# Minibinder mutants against a Chloroflexota MPN domain protein

The target was an MPN domain-containing protein from unclassified Chloroflexota.

Target sequence: MPDPIRAEIVAHARAEAPKEACGLIAGRDGAPVRVVRCANAHPAPVTRYVIDSREQLRAFRDMEAKGEELVAIYHSHPVTQPYPSPTDRAEAHYPEAYYVLVSLRDATPDVRAYRVLDGWVREVELA

Starting binder sequence: SELLEIYRALRNRSFAKRHLRAFFEVLGLEVSERELEEYVEEVRRAMRERRYPGPAMAMYFVARAGVRRGASVDEAYNALMEAYRRLAR

All structures and binding outcomes described here were computed, not measured.

## 1. Ala56Tyr

Ala56Tyr was predicted to be tolerated, and the starting design remained the incumbent. In binder helix 4, alanine had rested against target Gln56 and Phe60. Tyrosine kept those contacts and also reached target Tyr94, so there appeared to be room for a ring but little reward for it.

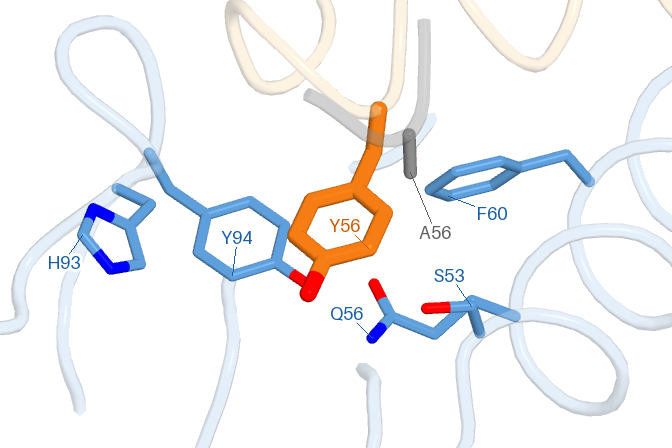
Ala56Tyr, with the old side chain in gray, the new one in orange, and target Ser53, Gln56, Phe60, His93 and Tyr94 in blue. Each close-up shows one of several predicted models, with close polar atoms joined by dashes; the text counts only contacts that most of the models share.

## 2. Pro53Ala

Pro53Ala left predicted binding essentially unchanged and was not kept. Either side chain at this binder loop position lay against target Tyr94, suggesting that proline's rigid ring was dispensable. Nearby, binder Met57 replaced binder Tyr52 against target Phe60.

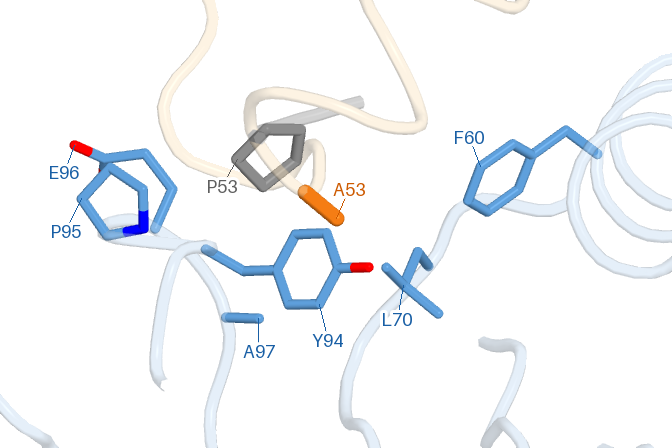
Pro53Ala with target Phe60, Leu70, Tyr94, Pro95, Glu96 and Ala97.

## 3. Arg50Gly and Tyr52Leu

Together, Arg50Gly and Tyr52Leu were predicted to be tolerated, and the incumbent stayed. The binder loop gave up Arg50's salt bridge to target Glu96 and Tyr52's contact with target Phe60, and both new residues only grazed Glu96. Binder Met57 met target Phe60, perhaps compensating, while binder Met59 left target Leu57.

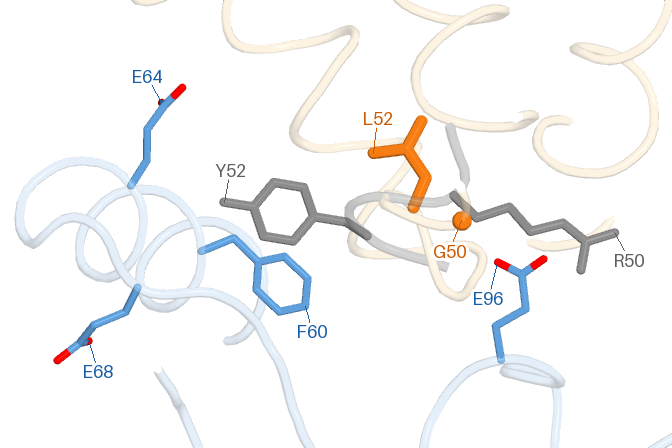
Arg50Gly and Tyr52Leu with target Phe60, Glu64, Glu68 and Glu96.

## 4. Tyr60Asn

The Tyr60Asn mutant was expected to be a weaker binder and was dropped. From binder helix 4, tyrosine had covered target Leu57 and Phe60 while hydrogen bonding to target Glu64. The mutant could not be placed reliably on the target, but asparagine was probably too short and polar to do both jobs.

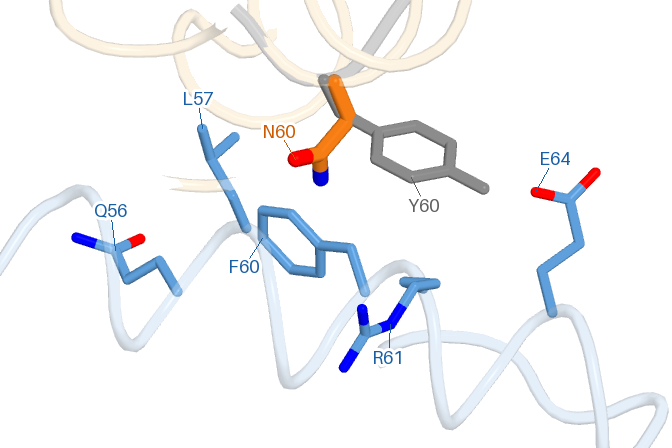
Tyr60Asn superimposed on the incumbent's pose, with target Gln56, Leu57, Phe60, Arg61 and Glu64.

## 5. Leu4Arg

Leu4Arg gave neither a better nor a poorer predicted binder, so leucine stayed. This residue in binder helix 1 traded nonpolar contact with target His93 for a hydrogen bond to it, and binder Met59 lost touch with target Leu57. Histidine offers both a flat ring and polar nitrogens, which may explain why either partner served.

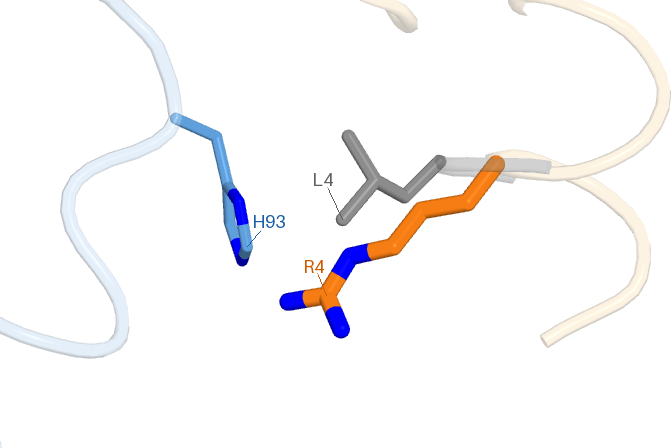
Leu4Arg beside target His93.

## 6. Tyr52Phe

Tyr52Phe was predicted to be tolerated and was not carried forward. Without its hydroxyl, the ring in the binder loop still met target Phe60 and now also touched target Glu69 and Leu70. Binder Met59 lost contact with target Leu57, possibly offsetting the broader packing.

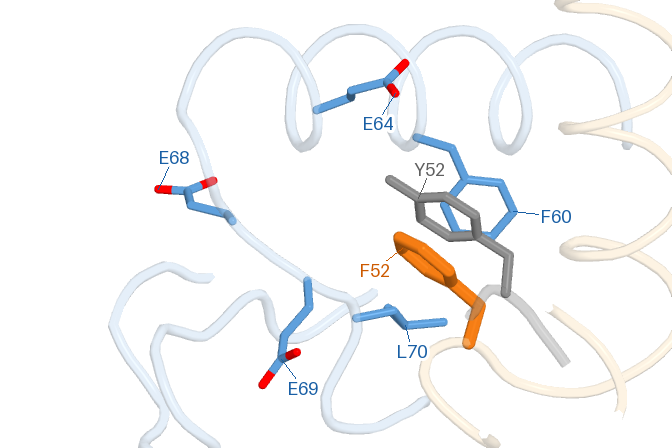
Tyr52Phe with target Phe60, Glu64, Glu68, Glu69 and Leu70.

## 7. Val67Phe

Val67Phe was predicted to be advantageous, and this mutant became the incumbent. Valine in binder helix 4 had made no consistent target contact, whereas phenylalanine reached target Arg61. An aromatic ring can lie favorably along an arginine side chain, which plausibly explained the gain. It came even though binder Arg50 and Tyr52 stopped packing against target Glu96 and Phe60, respectively.

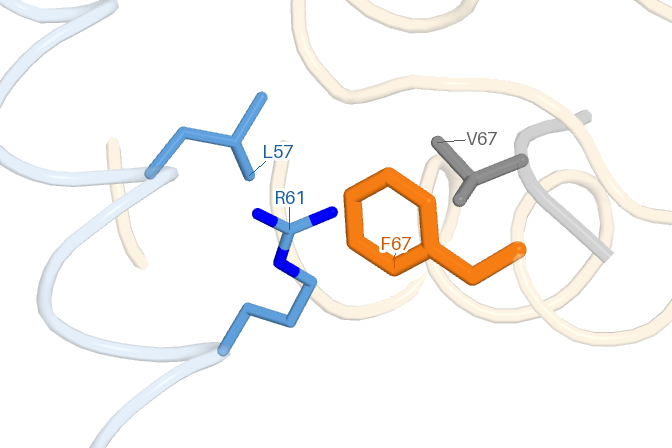
Val67Phe with target Leu57 and Arg61.

## 8. Glu49Arg

Glu49Arg was expected to bind about as well as the incumbent, which stayed in place. Both side chains at this binder loop position merely brushed target Glu96, probably too lightly for the charge reversal to matter. Binder Arg50 settled against target Glu96 and binder Pro53 against target Leu70, without evident benefit.

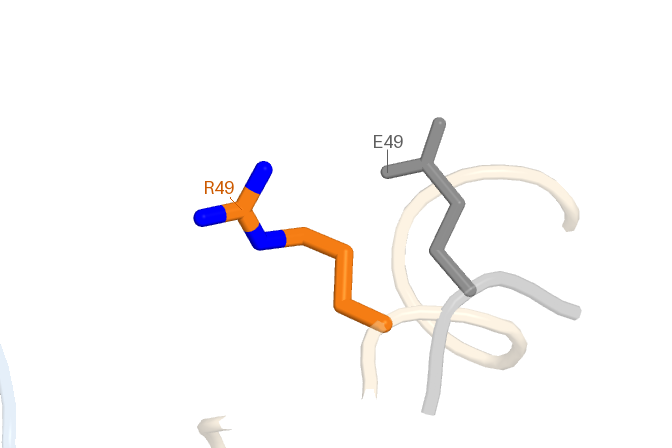
Glu49Arg, with no target residue near enough to be drawn.

## 9. Ala63Lys and Arg64Met

Combining Ala63Lys with Arg64Met was predicted to be severely damaging, and neither was kept. In binder helix 4, Ala63 had sat against target Leu57, and Arg64 had formed a salt bridge with target Glu64. No dependable pose emerged for the mutant. Crowding a nonpolar contact with lysine and removing a charge pair could each have hurt, but this mutant could not separate the two.

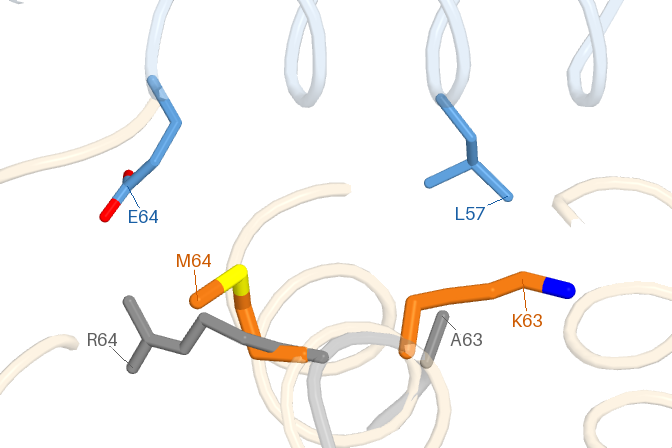
Ala63Lys and Arg64Met with target Leu57 and Glu64.

## 10. Phe67Gln

Phe67Gln made a poorer predicted binder, so phenylalanine was retained. Glutamine lost the contact with target Arg61 and found no lasting substitute. The binder also shifted, and its Ala63 and Val73 came away from target Leu57, suggesting that the ring seated this face better than a flexible polar side chain did.

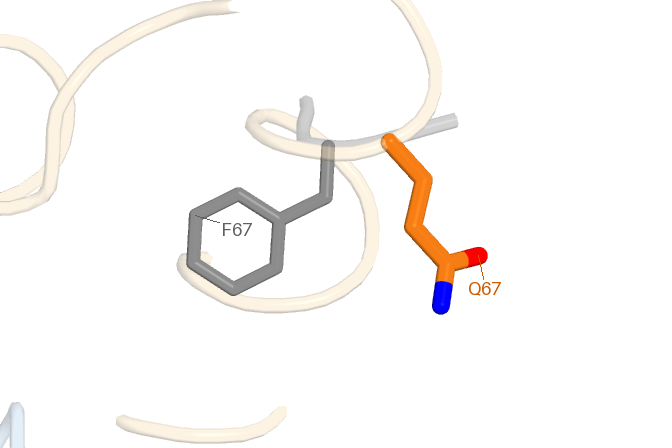
Phe67Gln with the incumbent superimposed on the mutant's pose, and no target residue near enough to be drawn.

## 11. Glu49Arg and Tyr52Gly

The mutant carrying Glu49Arg and Tyr52Gly was expected to be a stronger binder and became the incumbent. In the binder loop, Arg49 made no consistent target contact, and Gly52 grazed target Pro95 where tyrosine had lacked a stable partner. Binder Val73 exchanged target Arg61 for Arg54, and binder Asp74 lost its salt bridge to target Arg58.

These contacts did not explain the gain. Since Glu49Arg alone had been neutral on the same incumbent, Tyr52Gly apparently made the difference, alone or in concert with it, perhaps by freeing the loop.

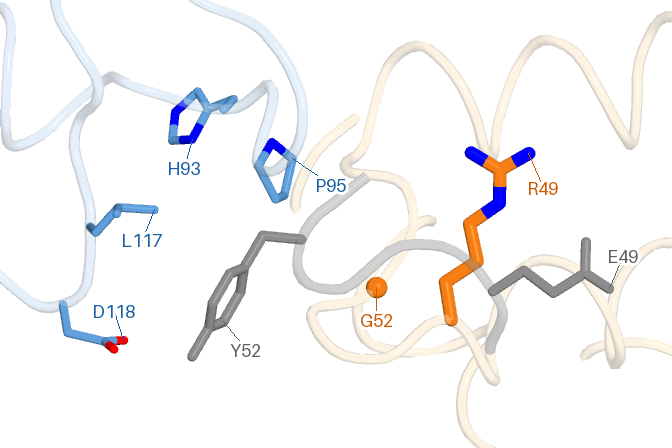
Glu49Arg and Tyr52Gly with target His93, Pro95, Leu117 and Asp118.

## 12. Ala56Phe

Ala56Phe was predicted to be tolerated and did not displace the incumbent. Binder Ala56 had been touching target Phe60 and Tyr94; phenylalanine kept Tyr94 but exchanged Phe60 for target Gln56 and His93. As with tyrosine here, extra bulk changed the contacts without apparent profit.

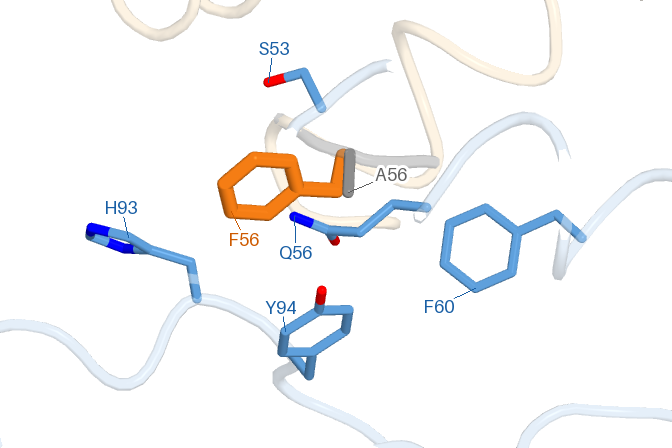
Ala56Phe with target Ser53, Gln56, Phe60, His93 and Tyr94.

## 13. Pro55Ala and Asn78Asp

Pro55Ala with Asn78Asp was predicted to be damaging, and the pair was discarded. In binder helix 4, alanine retained little of proline's contact with target His93. In binder helix 5, aspartate turned a hydrogen bond with target Arg54 into a salt bridge. Among other changes, binder Asp74 regained its salt bridge to target Arg58, and binder Val73 left target Arg54. Lost packing may have outweighed the new charge pairs, but neither mutation was tested alone.

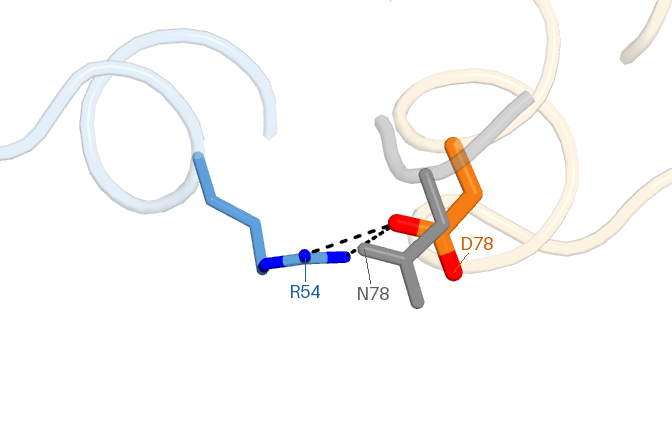
Asn78Asp beside target Arg54.

## 14. Arg64Met

On its own, Arg64Met gave a far poorer predicted binder and was rejected. Uncharged methionine could not maintain the salt bridge and only skimmed target Glu64. New contacts elsewhere, including binder Phe67 with target Leu57, did not compensate. The salt bridge therefore appeared central, and its loss could account for much of the damage in mutant 9.

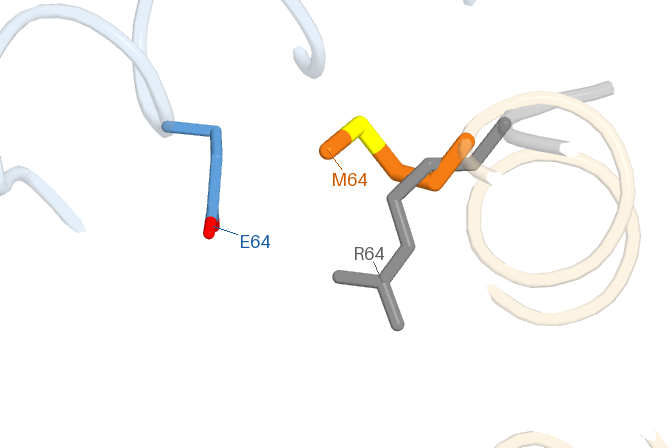
Arg64Met beside target Glu64.

## 15. Met81Phe

Met81Phe yielded a better predicted binder, which became the incumbent. Methionine in binder helix 5 had lacked a regular target contact, and phenylalanine only brushed target Ser53. Elsewhere, binder Tyr77 gained a hydrogen bond to that serine, binder Phe67 reached target Leu57, and binder Asp74 paired with target Arg58, although binder Val73 left target Arg54. The ring may thus have helped indirectly, by adjusting how the helices sat.

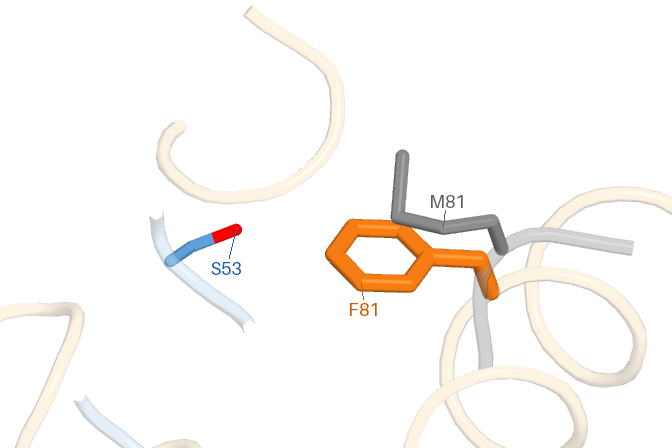
Met81Phe beside target Ser53.

## 16. Gly52Asn and Phe61Ile

With Gly52Asn and Phe61Ile, the design was expected to be a weaker binder, and the incumbent stood. Binder Gly52 had lightly touched target Pro95 and Glu96, while asparagine grazed only Pro95. Position 61 in binder helix 4 had no consistent target contact with either side chain. The contacts offered little explanation; a change in loop shape or in the binder's internal packing was possible.

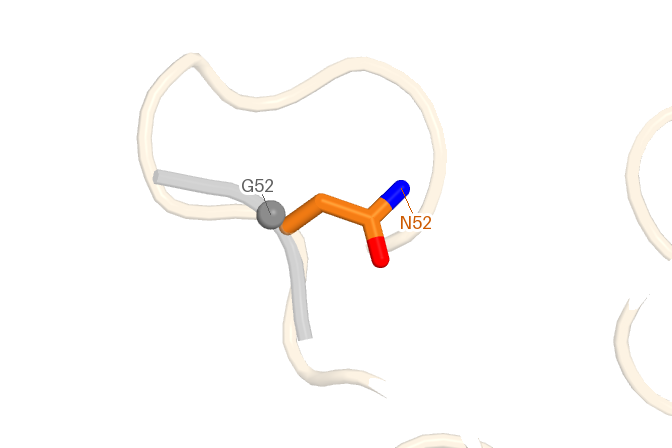
Gly52Asn, with no target residue near enough to be drawn.

## The final design

The best design overall was mutant 15, which carried Glu49Arg, Tyr52Gly, Val67Phe and Met81Phe. It was expected to be a far stronger binder than the start, and its interface was predicted with confidence.

Final binder sequence: SELLEIYRALRNRSFAKRHLRAFFEVLGLEVSERELEEYVEEVRRAMRRRRGPGPAMAMYFVARAGFRRGASVDEAYNALFEAYRRLAR

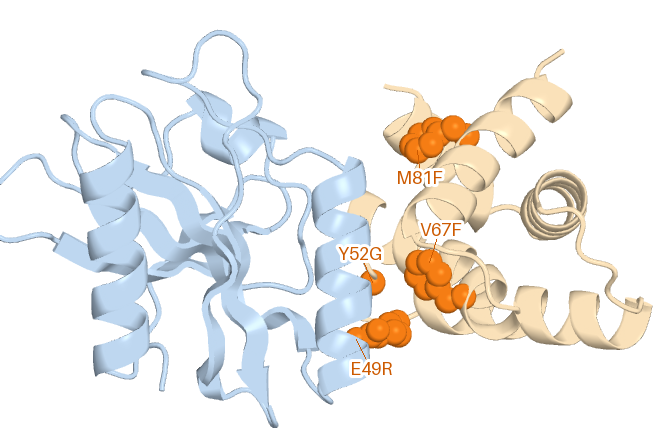
The final complex, with the target in pale blue, the binder in pale orange, and side chains that differ from the start as orange spheres.

## What this target wants from a binder

The predictions favored nonpolar cover over target Leu57 and Phe60, bordered by complementary charges, with binder helices 4 and 5 carrying the interface. The clearest preferences on the binder were a positive side chain at 64 to pair with target Glu64, tyrosine at 60 to combine packing with a hydrogen bond, and an aromatic ring at 67 against target Arg61 and Leu57.

In the final model, binder Met59, Ala63, Val73 and Tyr77 also surrounded target Leu57, binder Ala56 and Met57 met target Phe60, and binder Pro55 lay against target His93. Binder Asp74 paired with target Arg54 and Arg58, and binder Asn78 hydrogen bonded to the former. Most of these roles were not tested individually.

At the binder's margins, the predictions favored phenylalanine at 81 and glycine at 52 alongside Arg49, while larger rings at 56 added nothing. They argued against removing the charge at 64 or replacing the rings at 60 and 67 with polar amides, and also disfavored Pro55Ala with Asn78Asp and Gly52Asn with Phe61Ile.